# Mutation trials on a minibinder against a MobA-like NTP transferase domain

The target was a MobA-like NTP transferase domain-containing protein from Ignavibacteria.

Target sequence: MSKPIINALLISAGYSGRMGKFKPLIKLNNKTFVSTITEKLLSVCHEVTIVTGYRNFNVEEEIRNVFHSENNELVSRVKCLFNPDYKDGMFSSVQIGLATMQNSDWVLFHFVDQPGLPQSFYEELVAQIEDKYDWIQPVWDMKEGHPVLFNKTIIPMVLESPSYYRMKLIRSNEDVRKKYWISDYNLILEDIDTQDDLKKFLEEQEEVKNITAPR

Starting minibinder sequence: RPKPKTPRGWLAYLLERTRARLDEVVARYRAGELNDRQFIRQARPLLLMMAMLAELIERVDRAQ

Predicted starting complex, target first:
């Protein structure tokens, strides 16, 4: 039996003014948010499509330097798409990305502000795929989080919708067969939106690294 | 302000917008605002994106 083609859509197009810094290129453990997430996505997805907007040339350069270097087989697996309408809101970025992803059986939909999810999360998320569902929704503490998976039947629904729509409205359609995955990962609810969020995340990472340390 | 609704419509829209960006980069280069290195750095990704978009449009047209 052939495995489904799972392709990632990573949204990196927003202005992101709250941090005072351009989120996709902020470094965590010596890697940018965008590169950190892309590496994790490549472990479970065939291709990664990154939709850019604000400062698109800077993101495109980072991706080229990290993934498109000489002797790197990743050239065909990671691509950037510029959304010229990125100021109109995130939904247009999703529409543009999905228009180029027609070969997908499933799409892993990811935002750039969640660089901290562990590799095991992505492995467990894609393991939830079942053909009777159209949308895989991770849940922690009774709250729906991100990233999500949706199958190719969602693509035309998104492309045909007005640009002011939101993915939440697509998910809420009664014809969309949803699987709610109760996960162990509270990070599905966590965005790194401020310098304080980043500091807290880094402190939590240091605590995890010290778990095995003697008292 | 036409909003596409089909995959081909979105691809064609994006191709035209990418071409417009390339035209702007060329104009800045001819105006002396970009040196050779800056020009190549900015133009090459746009050319590659245009080629990819053109191929995707051709695939959609063949599937019709």

All structures and outcomes here came from computed predictions of the interface, not from measurements.

## Trial 1: R41->D

The mutation R41->D, in helix 2, left predicted affinity about level with the starting design, which served as the template. Binder R41 had formed a salt bridge with target E61 while lying near the like charge of target R64. Aspartate made no consistent contact, and the salt bridge from binder R17 to target D85 also disappeared. Relief from repulsion may have offset the lost attraction. The template kept R41.

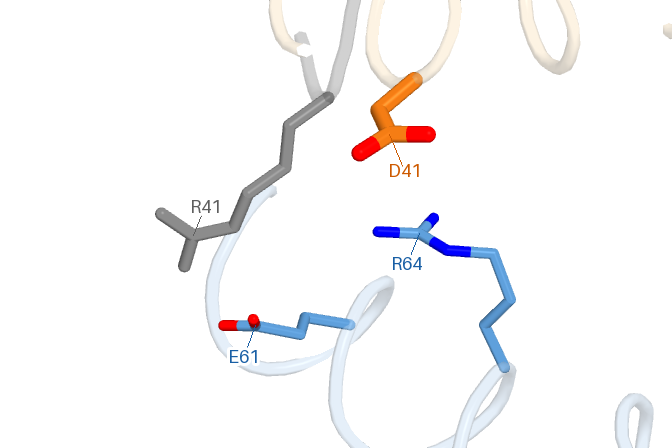
R41->D near target E61 and R64, with the old side chain in gray, the new one in orange and target residues in blue. Only one of the repeated predictions is pictured each time, with dashes for its possible hydrogen bonds; the description keeps to bonds found in a majority of the models.

## Trial 2: L11->D

With L11->D in helix 1, predicted affinity decreased sharply. The leucine had rested against target T100, whereas the aspartate variant could not be placed reliably on the target. A carboxylate is costly to remove from water, so it probably suited this packing position poorly. L11 was retained.

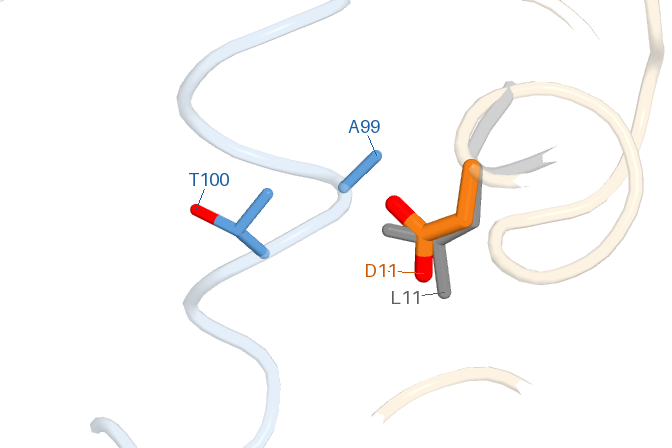
L11->D beside target A99 and T100, with the variant laid onto the template's pose.

## Trial 3: P45->K

P45->K, in helix 2, came out behind in the prediction. The proline had only grazed target E60 and R64, and with lysine the binding arrangement became uncertain. A long, positive side chain may have been crowded or repelled by target R64, despite the acidic residue nearby. The proline stayed.

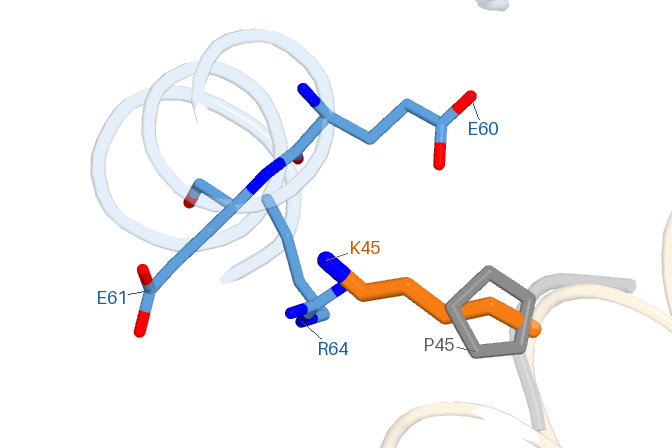
P45->K near target E60, E61 and R64, with the variant superimposed on the template's pose.

## Trial 4: L14->K

The helix 1 mutation L14->K caused a large decrease in predicted affinity. Binder L14 had made a hydrophobic contact with target I96, and no dependable pose emerged for the lysine variant. The likely difficulty was burying a charge against a nonpolar surface. The template was unchanged.

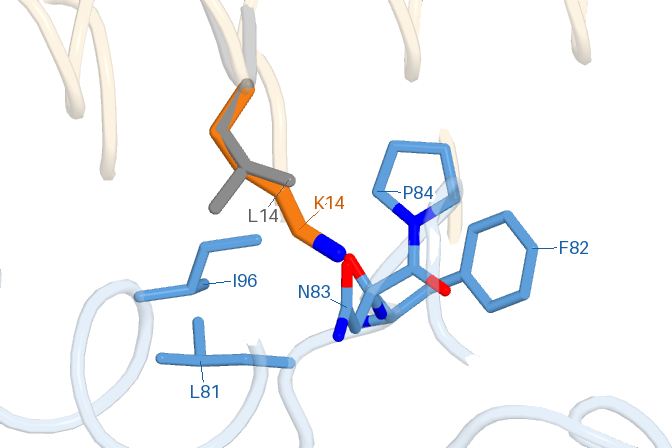
L14->K overlaid on the template's pose, with target L81, F82, N83, P84 and I96.

## Trial 5: L56->Q

Predicted affinity decreased with L56->Q, toward the end of helix 2. Leucine had packed against target T100, but the glutamine variant's placement was too uncertain to assign contacts. Its polar amide may have been a poor substitute for leucine's branched hydrocarbon surface. The mutation was dropped.

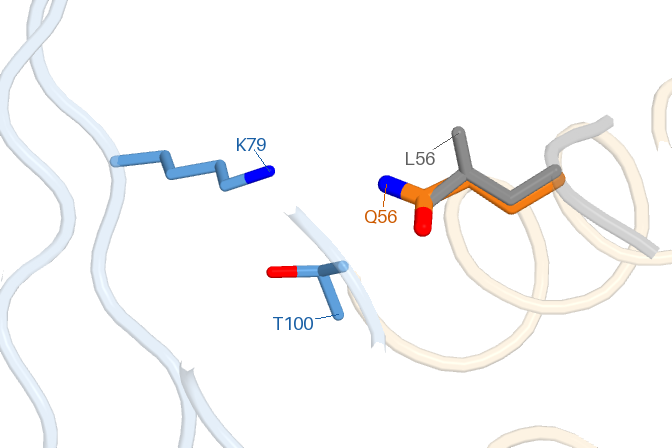
L56->Q with target K79 and T100.

## Trial 6: K5->V

K5->V, in the binder's N-terminal loop, fell behind the template in the prediction. The lysine had made only marginal contact with target L159 and E160, yet the valine variant had no well-defined pose. Such light contacts did not readily explain the result. K5 remained in place.

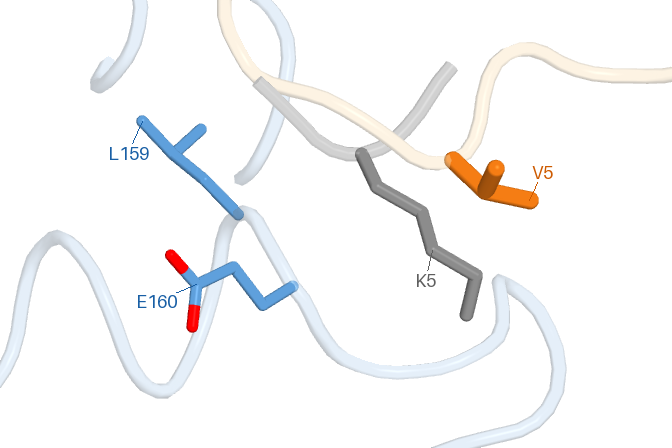
K5->V with target L159 and E160.

## Trial 7: R21->L

With R21->L in helix 1, predicted affinity increased. Both arginine and leucine packed against target F82, and elsewhere binder K5 now settled against target E160. Leucine plausibly covered the aromatic ring without bringing along a charge and a long, flexible chain. This variant became the template.

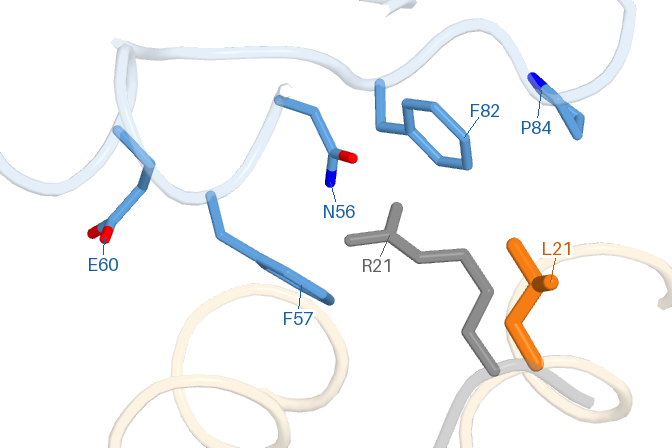
R21->L among target N56, F57, E60, F82 and P84.

## Trial 8: W10->S + Y13->R

The helix 1 pair W10->S + Y13->R came out far behind in the prediction. Binder W10 had nestled against target Q95, I96, A99 and L159 and hydrogen-bonded to the L159 backbone. Binder Y13 had both leaned on target D85 and hydrogen-bonded to it. The double mutant could not be positioned with confidence.

Serine is much too small to fill the space of an indole ring, which made the loss of tryptophan a plausible cause. Neither mutation was tried alone, however, so their effects could not be separated. Both were discarded.

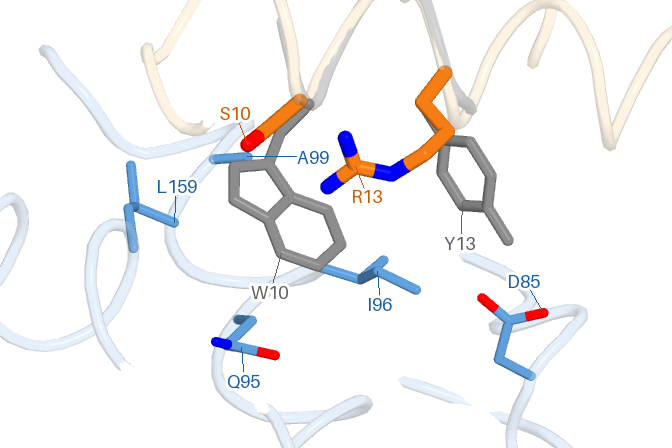
W10->S + Y13->R laid onto the template's pose, with target D85, Q95, I96, A99 and L159.

## Trial 9: K5->E + R17->P

Combining K5->E in the loop with R17->P in helix 1 made little difference to predicted affinity. Binder K5 had lain against target E160. Binder R17 had packed against target P84, hydrogen-bonded to its backbone and formed a salt bridge with target D85. Neither replacement held a steady contact, and the binder adopted a different pose.

Proline can distort a helix and may have contributed to that shift. Because the pose changed, the similar outcome said little about the value of the original contacts. Neither mutation was carried forward.

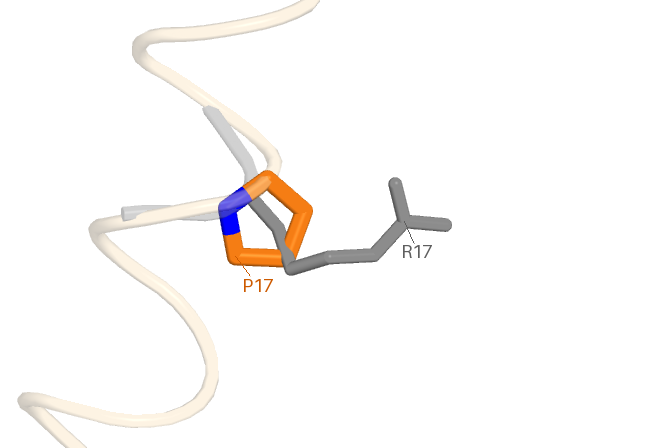
R17->P with the old binder laid onto the new pose and no target residue close enough to draw.

## Trial 10: K3->Y

The loop mutation K3->Y decreased predicted affinity. Lysine had formed salt bridges with target D85 and D88, whereas tyrosine lay against target P162 and S163. The new packing apparently did not repay the loss of a positive charge beside this acidic patch. The template kept K3.

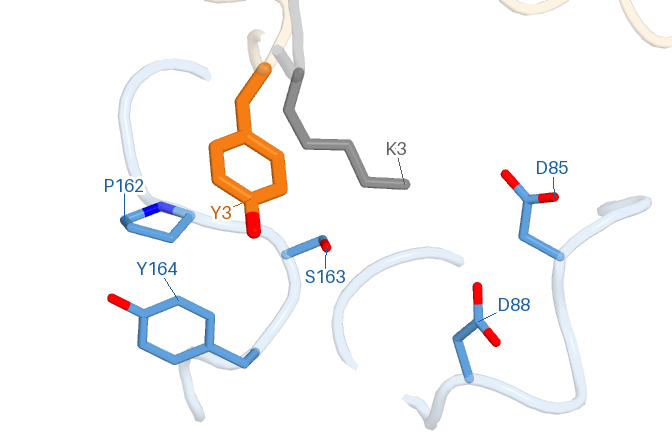
K3->Y with target D85, D88, P162, S163 and Y164.

## Trial 11: P7->R + L21->T

P7->R + L21->T, both in helix 1, came out ahead in the prediction. Binder P7 had packed against target Q102 and L159. Arginine instead lay along target A99 and Q102 and hydrogen-bonded to the backbone of target L98 and A99. Binder T21 preserved leucine's contact with target F82, and binder L56 gained packing against target Q102.

Target L98 and A99 sat near the end of a helix, where backbone carbonyls are often available to donors such as arginine. That offered a reasonable explanation, although the gain could be credited only to the pair. Both mutations entered the template.

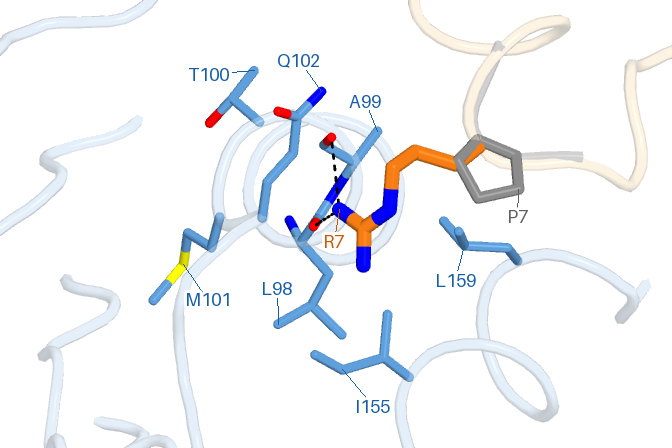
P7->R with target L98, A99, T100, M101, Q102, I155 and L159.

## Trial 12: M49->T

Predicted affinity increased with M49->T in helix 2. Methionine had rested on target L81 and F82. Threonine still touched F82 and added a hydrogen bond to its backbone. Elsewhere, binder R17 gained a hydrogen bond to the backbone of target P84, while binder R41 and R44 picked up packing against target F57 and R64, respectively.

Target F82 belonged to a strand, and a short side chain with both a hydroxyl and a methyl group probably suited its polar backbone and nonpolar ring. The smaller residue may also have let helix 2 sit closer. T49 was carried forward.

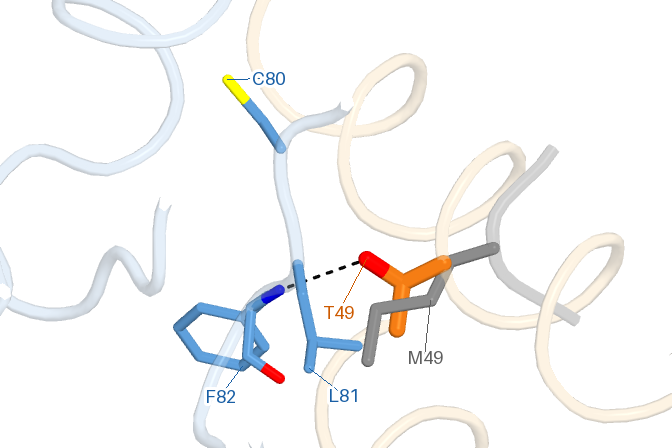
M49->T beside target C80, L81 and F82.

## Trial 13: T6->Y

T6->Y, in the loop just before helix 1, finished about even with the template in the prediction. Threonine had only brushed target L159, and tyrosine found no lasting partner. Binder T49 and M52 gained packing against target L81, as did binder L56 against target A99. Meanwhile, binder R7 lost its packing against target A99 and Q102, and binder W10 lost its hydrogen bond to the target L159 backbone. These shifts may have cancelled out, and T6 was kept.

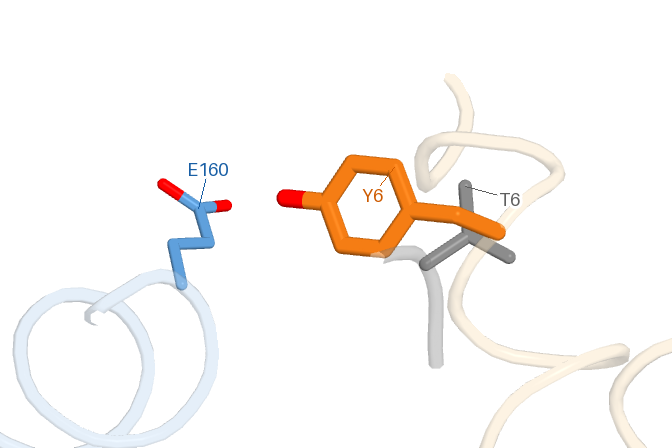
T6->Y near target E160, with the old binder laid onto the new pose.

## Trial 14: L14->T + R17->G

Together, L14->T + R17->G in helix 1 increased predicted affinity. Binder T14 packed against target P84 and I96, as leucine had. Binder G17 scarcely reached target P84, giving up arginine's packing and hydrogen bond there as well as its salt bridge with target D85. Binder T18 gained a contact with target F82.

Smaller side chains may have allowed a better fit against the target loop around P84, though neither mutation was isolated. Unlike the lysine tried earlier at position 14, threonine was compact and uncharged, which could explain why it was accommodated. The double mutant became the template.

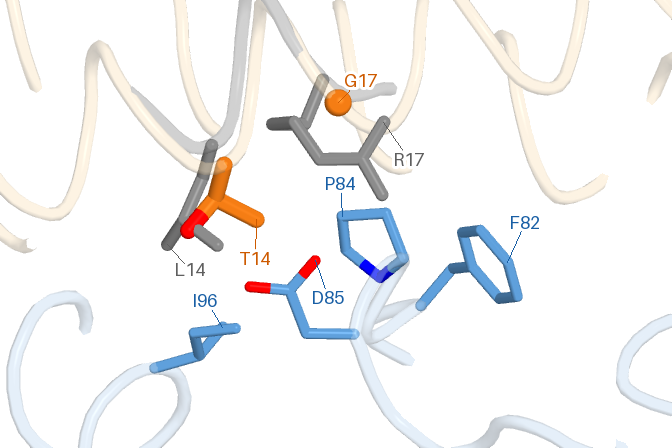
L14->T + R17->G with target F82, P84, D85 and I96.

## Trial 15: Q42->Y

Predicted affinity held roughly steady after Q42->Y in helix 2. Glutamine and tyrosine each packed against target F57, so the aromatic ring seemed to add little to an existing contact. The template retained Q42.

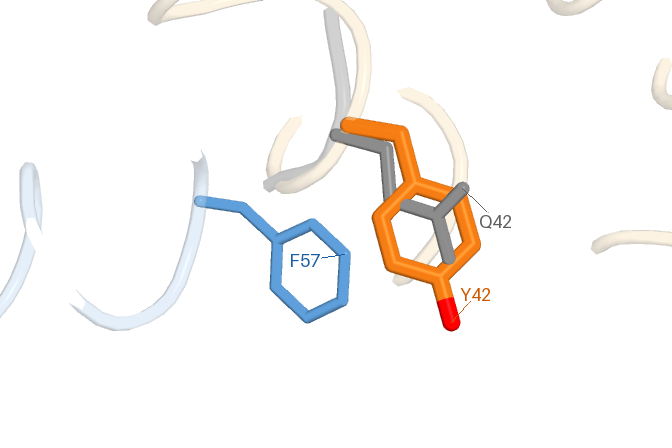
Q42->Y beside target F57.

## Trial 16: Q38->E

The helix 2 mutation Q38->E had no appreciable effect on predicted affinity. Neither side chain made a persistent contact with the target, so the added charge was probably too remote to matter. It was not adopted.

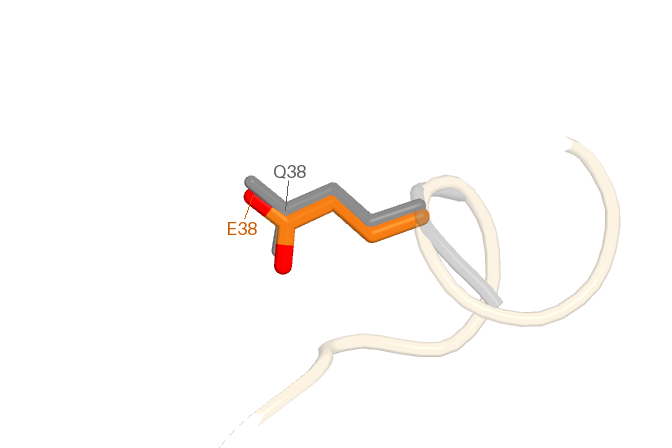
Q38->E, with no target residue near enough to be shown.

## Trial 17: R59->E

R59->E, late in helix 2, came out neither clearly ahead nor behind in the prediction. Arginine had only skimmed target Q102, whereas glutamate hydrogen-bonded to it. However, the hydrogen bonds from binder R7 to the target L98 backbone and from the binder L56 backbone to target Q102 were lost, along with binder W10's packing against target A99. The new bond appeared to be an even trade, and R59 stayed.

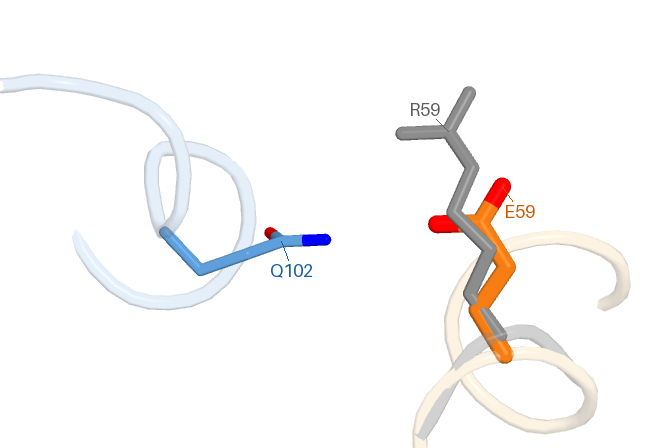
R59->E beside target Q102.

## The final design

The best design was the template from trial 14, which came out far ahead of the starting minibinder in the prediction and had a confidently modelled interface. It carried P7->R + L14->T + R17->G + R21->T + M49->T, with position 21 having passed through leucine.

Final sequence: RPKPKTRRGWLAYTLEGTRATLDEVVARYRAGELNDRQFIRQARPLLLTMAMLAELIERVDRAQ

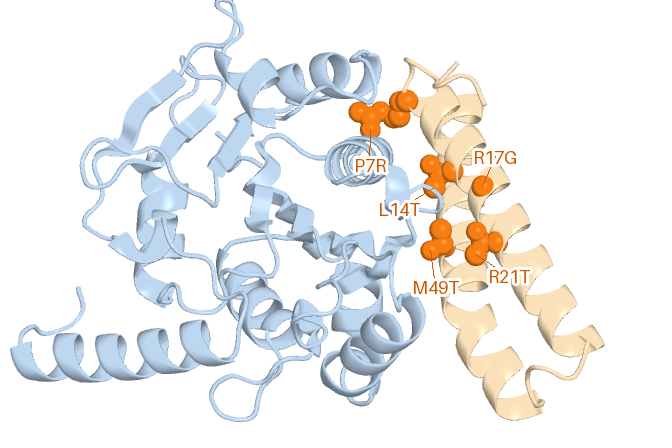
The whole final complex, with the target in pale blue, the binder in pale orange and the side chains that differ from the start as orange spheres.

## What this target wants from a binder

On helix 1, the predictions favored uncharged packing against the target surface from Q95 to T100. Binder W10 supplied a large aromatic ring that also reached target L159, L11 covered target A99 and T100, and Y13 hydrogen-bonded to target D85. W10 and Y13 were tested only together. Position 14 accommodated leucine or threonine against target I96, with T14 and G17 favored as a pair.

Around target F82, the predictions favored compact, neutral side chains. Leucine was preferred to arginine at binder position 21, and threonine to methionine at position 49, where it could hydrogen-bond to the target backbone. Binder R7, favored together with T21, likewise reached the target backbone, at L98 and A99.

At the edges, the predictions favored binder K3 beside target D85 and D88, P45 beside target F57 and E60, and L56 against target T100 and Q102. They argued against aspartate at binder position 11 and lysine at 14, and just as strongly against W10->S + Y13->R. Tyrosine at position 3, valine at 5, lysine at 45 and glutamine at 56 were also disfavored, while the mutations tried at positions 6, 38, 41, 42 and 59 offered no clear predicted benefit.